Client: The target is the energy transducer TonB from Burkholderia.

Target sequence: MPSNTSQTQTQTQTQTQTQTQTQAAPAPATPRFVTHPECALVKPDYPPQSLRMGEHGTVLVELETDAGGSVVVARVVTGSGYPRLDAAAREAVLASRCASHVENGTQIAIRARAPITFNLDD

Starting minibinder: GIDFRRPDMQIVRADLILIRADGEYYAKVSFEVKYSAEDLAWLIHMKYFRGDDRERAIRRGRRYFERTLREARRHGQRVAVLRIRLN

The predicted pose of the binder on its target:
């Protein structure tokens, strides 16, 4: 047992209630969906082993950007049934960039979905 | 697949690219498709065509590429960006 017991010192959180609450900044909510973000999506390469094995399908990837348009989250919402294809699609989306999206003069973070279809004709 | 019947469909980019992977030749055909009525960034439709040699792969991929573009034109589409790399 590491003597790090821890981290569990119940360090008190007893912040004696001197709450100086400056309630200016709300926690960011999940970004809103935008129907046609201007994105330069990276197209995934077909993984070589997937080509050899004949794996194919569609991956639905959801992305989130920061306010400047950088993709900071990519997650597979619906997989193809093949983890290798799912990973390739997710990684490509994460490497993509979008133009900053502006509403009411303010750059905002956004959320969008991108279906990516891998097909092989032998 | 690409739903050419949707009036809000747009092919933004189309690629025909020769790929060599694992000692085999493939023609990679990809279309970036946008449906303006959807909450989607883009749909990426990729199809790879294997060939016993370079020319067979290219021929198979080009046939699909050109057929798909003809169908798009039949529905009033003009594709703004075409990229063909077969070297």
């Amino acid at each position: 047992m590491p003597s790090n017991t821890s981290q569990t010192q119940t360090q008190t959180q007893t912040q004696t209630q001197t709450q100086t609450q400056t309630q200016a900044a709300p926690a960011p909510a999940t970004p809103r969906f935008v129907t046609h973000p201007e994105c330069a999506l990276v197209k995934p390469d077909y993984p070589p082993q997937s080509l050899r094995m004949g794996e194919h399908g569609t991956v639905l990837v959801e992305l989130e950007t920061d306010a400047g348009g950088s993709v900071v989250v990519a997650r597979v919402v619906t997989g193809s049934g093949y983890p290798r294809l799912d990973a390739a699609a997710r990684e490509a989306v994460l490497a993509s960039r979008c133009a900053s999206h502006v509403e009411n003069g303010t750059q905002i973070a956004i959320r969008a979905r991108a279906p990516i279809t891998f097909n092989l004709d032998d | 697949g690409i739903d050419f019947r949707r009036p809000d469909m747009q092919i933004v980019r189309a690629d025909l690219i020769l790929i060599r992977a694992d000692g085999e030749y493939y023609a990679k055909v990809s279309f970036e498709v946008k449906y303006s009525a959807e909450d989607l960034a883009w749909l990426i439709h990729m199809k790879y065509f294997r060939g016993d040699d370079r020319e067979r792969a290219i021929r198979r991929g080009r046939r699909y590429f050109e057929r798909t573009l003809r169908e798009a034109r039949r529905h009033g589409q003009r594709v703004a960006v075409l990229r063909i790399r077969l070297n």

Consultant: Every structure and binding outcome here is a computed prediction, not a measurement.

Client: The first candidate puts lysine in place of the binder's Tyr35 and histidine in place of its Ile44. What happens?

Consultant: Tyr35's backbone hydrogen-bonds to target His36, while Ile44 lies against target Leu41, Lys43 and Ile116. Predicted binding is far weaker, with no reliable complex. Histidine may be too polar for that largely hydrophobic patch.

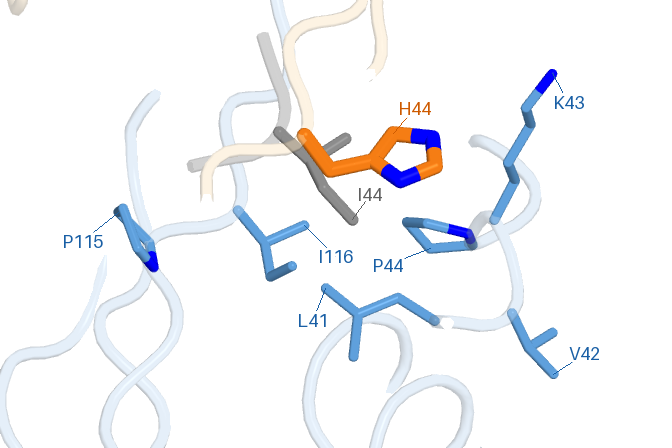
Histidine (orange) in place of Ile44 (gray), with target Leu41, Lys43 and Ile116 (blue). Here and below, any dashes link polar atoms that lie close in one sampled model; the discussion ignores those that don't recur across predictions.

Client: What about lysine in place of Tyr26 and proline in place of Ala41?

Consultant: Tyr26 touches target Leu51 and Leu120; Ala41 pairs its backbone with target Arg113. Predicted affinity decreases sharply, and docking becomes uncertain. Proline lacks a backbone NH and lysine is charged, so either could disrupt these contacts.

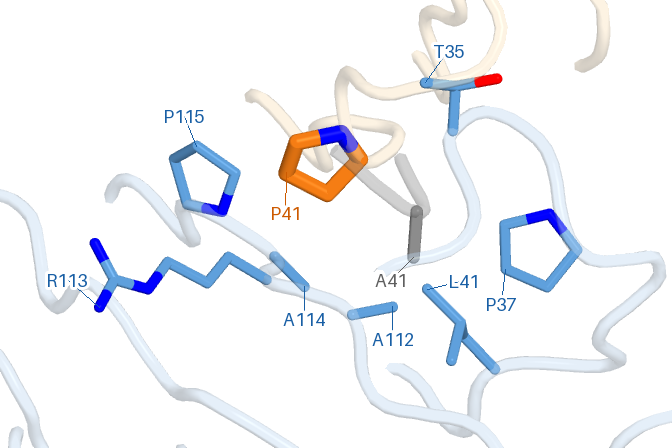
Proline in place of Ala41, near target Pro37 and Arg113.

Client: Methionine in place of Ala37 and phenylalanine in place of Trp42?

Consultant: Ala37 grazes target His36; Trp42 covers target Pro37, Glu38, Cys39 and Leu41. This is superior by the score and becomes the parent sequence for further mutations. Methionine remains peripheral, while phenylalanine keeps Cys39 and Leu41. A smaller ring may fit this target loop better.

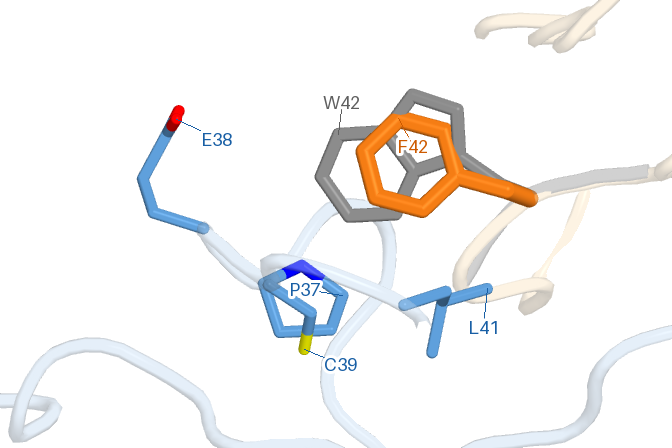
Phenylalanine in place of Trp42, beside target Cys39 and Leu41.

Client: Histidine in place of Asp22, aspartate in place of Glu32 and phenylalanine in place of Tyr48?

Consultant: Asp22 and Glu32 form salt bridges with target Arg52 and Lys43, respectively, and Tyr48 hydrogen-bonds to target Tyr46's backbone. Predicted binding is much weaker. No dependable complex emerges, perhaps because removing a charge, shortening an acid and deleting a hydroxyl undermine those polar contacts.

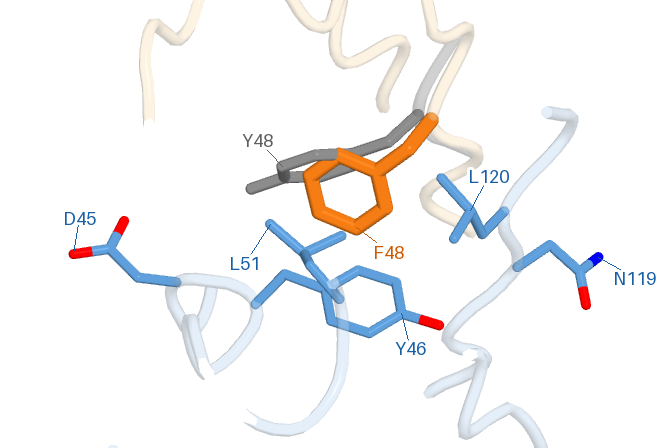
Phenylalanine in place of Tyr48, near target Tyr46 and Leu51.

Client: Glutamate in place of Asp22, with leucine in place of Met46?

Consultant: Asp22 pairs with target Arg52, and Met46 rests on target Pro44 and Phe118. Predicted affinity increases, so both mutations stay. Glu22 keeps the bridge and reaches target Pro48; Leu46 retains Phe118 and the backbone bonds to target Thr117 and Asn119. Glutamate's reach or leucine's lower flexibility may help.

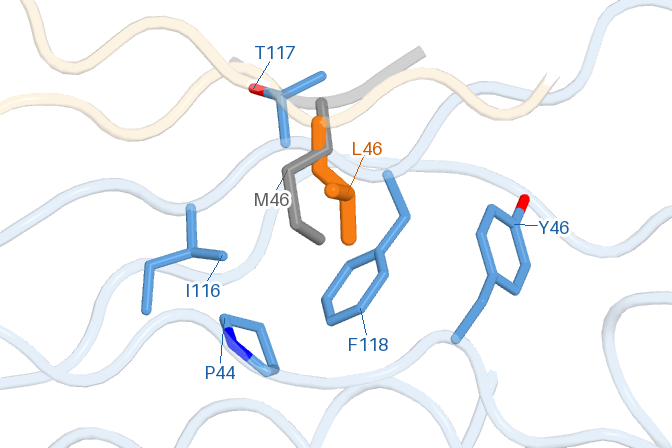
Leucine in place of Met46, beside target Pro44 and Phe118.

Client: How about phenylalanine in place of Glu32 and arginine in place of Phe49?

Consultant: Glu32 bridges to target Lys43, and Phe49 leans on target Asp121. The candidate is far inferior by the score. Phe32 touches Lys43, Arg49 hardly reaches the target, and binder Arg50 loses its backbone bond to Asp121, suggesting a loosened strand end.

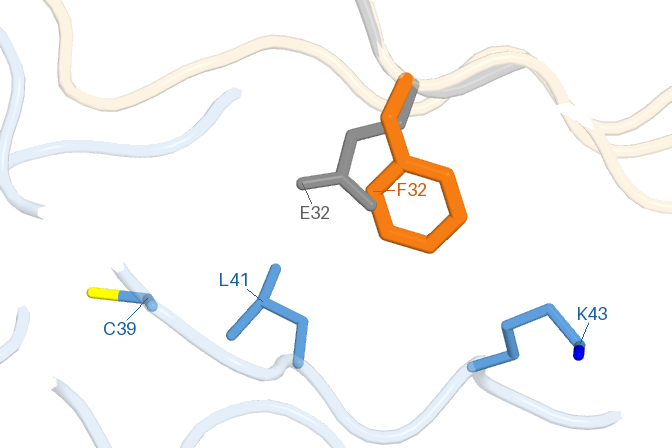
Phenylalanine in place of Glu32, near target Leu41 and Lys43.

Client: Arginine in place of both Ser30 and Leu46?

Consultant: They touch target Lys43 and Phe118, respectively. Predicted affinity decreases greatly, leaving the binder's placement unresolved. Arginine plausibly repels Lys43 and suits the hydrophobic site poorly.

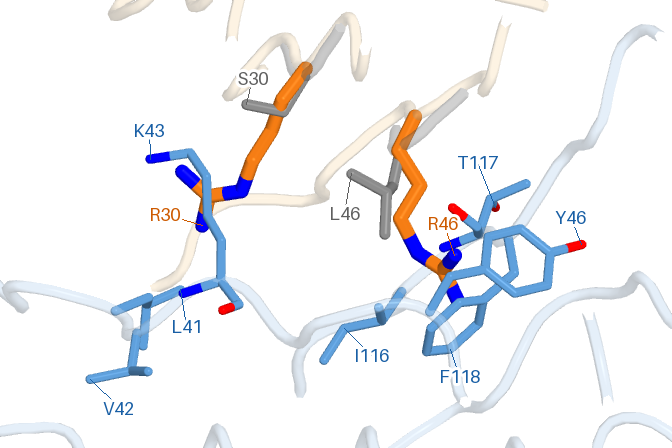
Arginine in place of Ser30 and Leu46, near target Lys43 and Phe118.

Client: Valine in place of Ile44 and leucine in place of Phe49?

Consultant: Ile44 contacts target Lys43 and Ile116, and Phe49 target Asp121. Predicted binding is far weaker, without a credible complex. Smaller side chains may pack less well, but the contacts don't explain so large a loss.

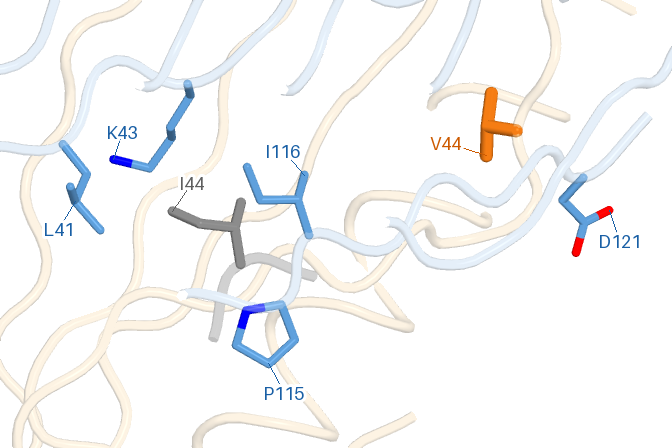
Valine in place of Ile44, near target Lys43 and Ile116.

Client: Phenylalanine in place of Asp39 and leucine in place of Ala41?

Consultant: These loop residues touch target Thr35 and Pro37, respectively. The result is inferior by the score. Phe39 adds target Phe33 and Val34, and the leucine adds target Cys39, Leu41 and Ala114, but binder Lys47 loses its bridge to target Asp121. Extra bulk here may disturb the fit elsewhere.

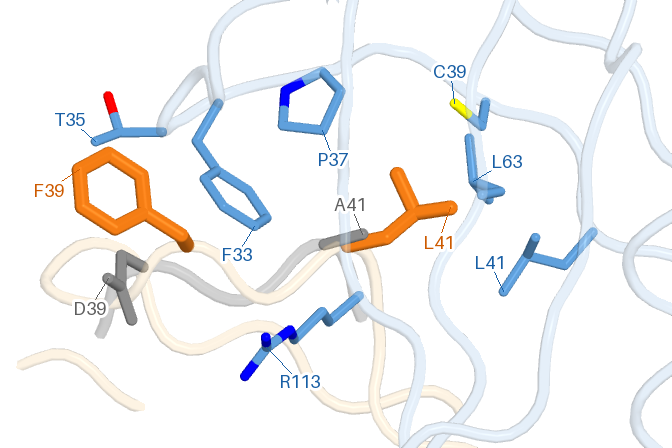
Phenylalanine in place of Asp39 and leucine in place of Ala41, near target Phe33 and Pro37.

Client: Isoleucine in place of Glu32, glutamate in place of Asp39 and phenylalanine in place of Gln77?

Consultant: Glu32 pairs with target Lys43, Asp39 touches target Thr35, and Gln77 has no lasting target contact. Predicted binding is stronger, and all three enter the parent sequence. Ile32 lies against target Leu41 and Lys43; Glu39 meets target Phe33 and pairs backbones with target Arg113; Phe77 stays uninvolved. These gains apparently outweigh the lost bridge.

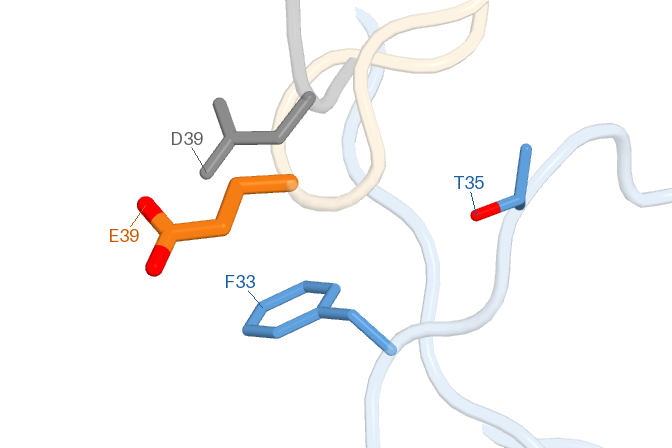
Glutamate in place of Asp39, beside target Phe33 and Thr35.

Client: Tryptophan in place of binder Glu38, asparagine in place of Leu46 and histidine in place of Lys47?

Consultant: Glu38 contacts target Val34 and Thr35, Leu46 now touches target Lys43, Pro44 and Phe118, and Lys47 bridges to target Asp121. Predicted affinity decreases steeply, and no clear binding mode remains. Losing hydrophobic packing and a charge pair could both contribute.

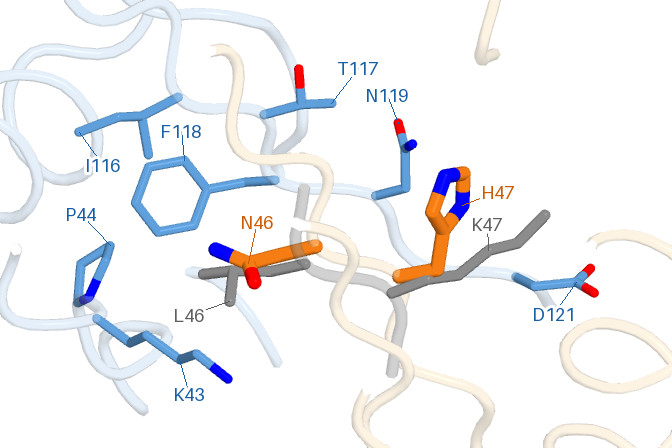
Asparagine in place of Leu46 and histidine in place of Lys47, near target Phe118 and Asp121.

Client: Glutamate in place of Ser30, tryptophan in place of Ile44, serine in place of Leu46 and tyrosine in place of Arg50?

Consultant: In order, their target contacts include Lys43, Ile116, Phe118 and Asp122. This is far inferior by the score, with no trustworthy placement. Tryptophan may crowd the paired strands while serine leaves a gap.

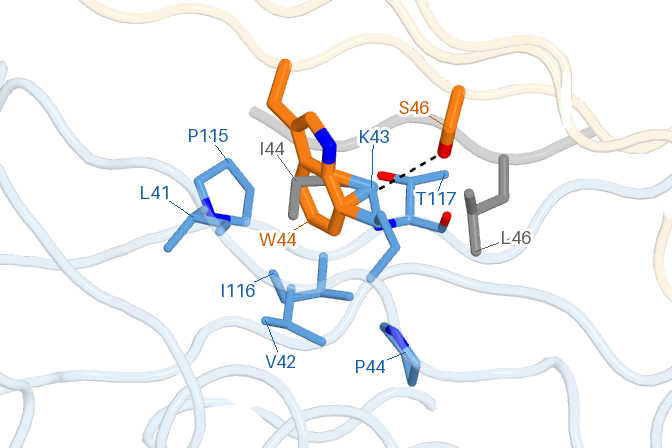
Tryptophan in place of Ile44 and serine in place of Leu46, near target Pro44 and Ile116.

Client: Isoleucine in place of Glu22, tyrosine in place of Lys28, leucine in place of Tyr48 and asparagine in place of Arg50?

Consultant: Glu22 and Lys28 bridge to target Arg52 and Asp45; Tyr48 and Arg50 hydrogen-bond to the backbones of target Tyr46 and Leu51. Predicted binding is much weaker and the arrangement uncertain, probably because so much polar pairing disappears together.

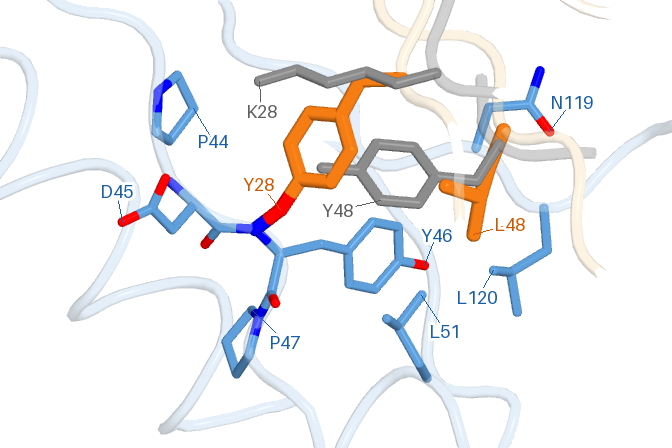
Leucine in place of Tyr48 and tyrosine in place of Lys28, near target Asp45 and Tyr46.

Client: Valine in place of Ala21 and tyrosine in place of Phe42?

Consultant: Ala21 only brushes target Leu51; Phe42 sits on target Pro37, Cys39 and Leu41. Predicted affinity increases, and both carry forward. Val21 nestles against target Pro48 and Leu51, while Tyr42 hydrogen-bonds to the backbones of Pro37 and Cys39. Either the added packing or the hydroxyl could be responsible.

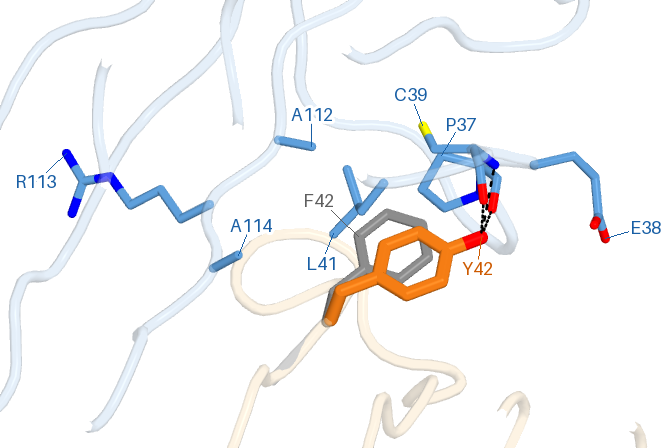
Tyrosine in place of Phe42, beside target Pro37 and Cys39.

Client: Glutamate in place of Asp15, isoleucine in place of Val33, leucine in place of Tyr35 and histidine in place of Phe49?

Consultant: Asp15 bridges to target Lys43 and Phe49 touches target Asp121; the others currently make no consistent target contact. Predicted binding is stronger, making this the parent sequence. Glu15 keeps the bridge, His49 hydrogen-bonds to Asp121, and binder Glu39 gains a bridge to target Arg113. Histidine may help by combining a ring with a hydrogen-bond donor.

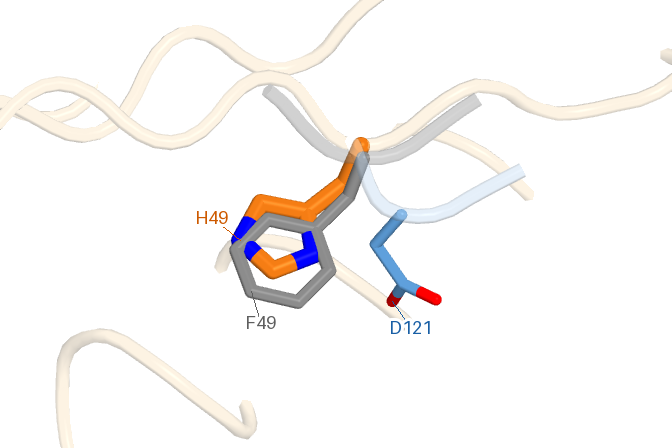
Histidine in place of Phe49, beside target Asp121.

Client: Alanine in place of Glu15, aspartate in place of Glu39, and glutamate in place of both Ala41 and Arg50?

Consultant: Glu15, Glu39 and Arg50 bridge to target Lys43, Arg113 and Asp122, respectively; Ala41 touches target Pro37. Predicted affinity decreases sharply. The binder shifts: Ala15 and Glu50 disengage, Asp39 skims target Thr35 and His36, and Glu41 meets target Pro115. Lost charge pairing is a likely cause.

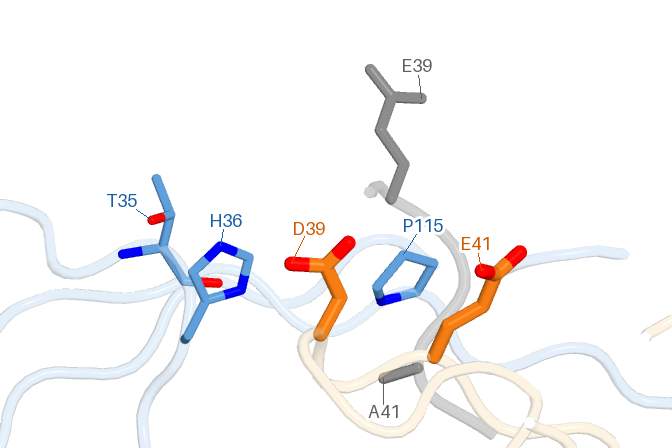
Aspartate in place of Glu39 and glutamate in place of Ala41, near target Thr35, His36 and Pro115.

Client: Which design is best overall?

Consultant: The parent sequence that gained His49, far superior to the start by the score, with a confidently predicted interface: GIDFRRPDMQIVRAELILIRVEGEYYAKVSFIIKLSMEELAYLIHLKYHRGDDRERAIRRGRRYFERTLREARRHGFRVAVLRIRLN

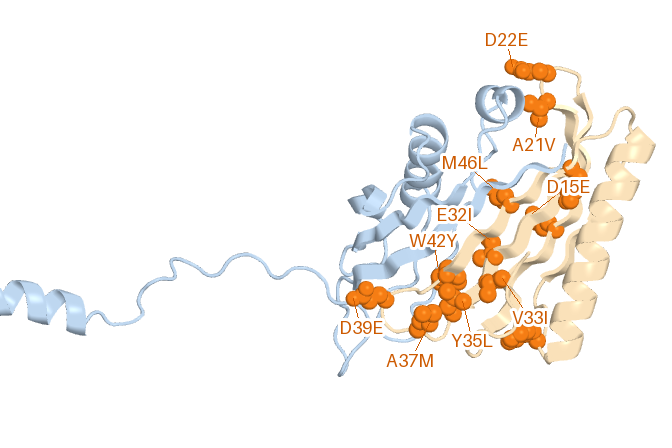
The final complex, with the target pale blue, the binder pale orange and mutated side chains as orange spheres.

Client: What does this target want from a binder?

Consultant: Mutations come in groups, so individual roles are inferred. The predictions favor a binder strand pairing with the target backbone from Pro115 to Asp121, carrying medium-sized hydrophobic Ile44 and Leu46 between hydrogen-bonding Tyr42 and Tyr48, followed by His49. Around it, they favor a small Ala41, aliphatic Val21 and Ile32, and complementary charges: binder Glu15, Glu22 and Glu39 for target Lys43, Arg52 and Arg113, and binder Lys28, Arg50 and Arg60 for target Asp45, Asp122 and Asp121.

They disfavor resizing Ile44, polar replacements for Leu46, proline or larger residues at binder position 41, and removing several polar contacts at once.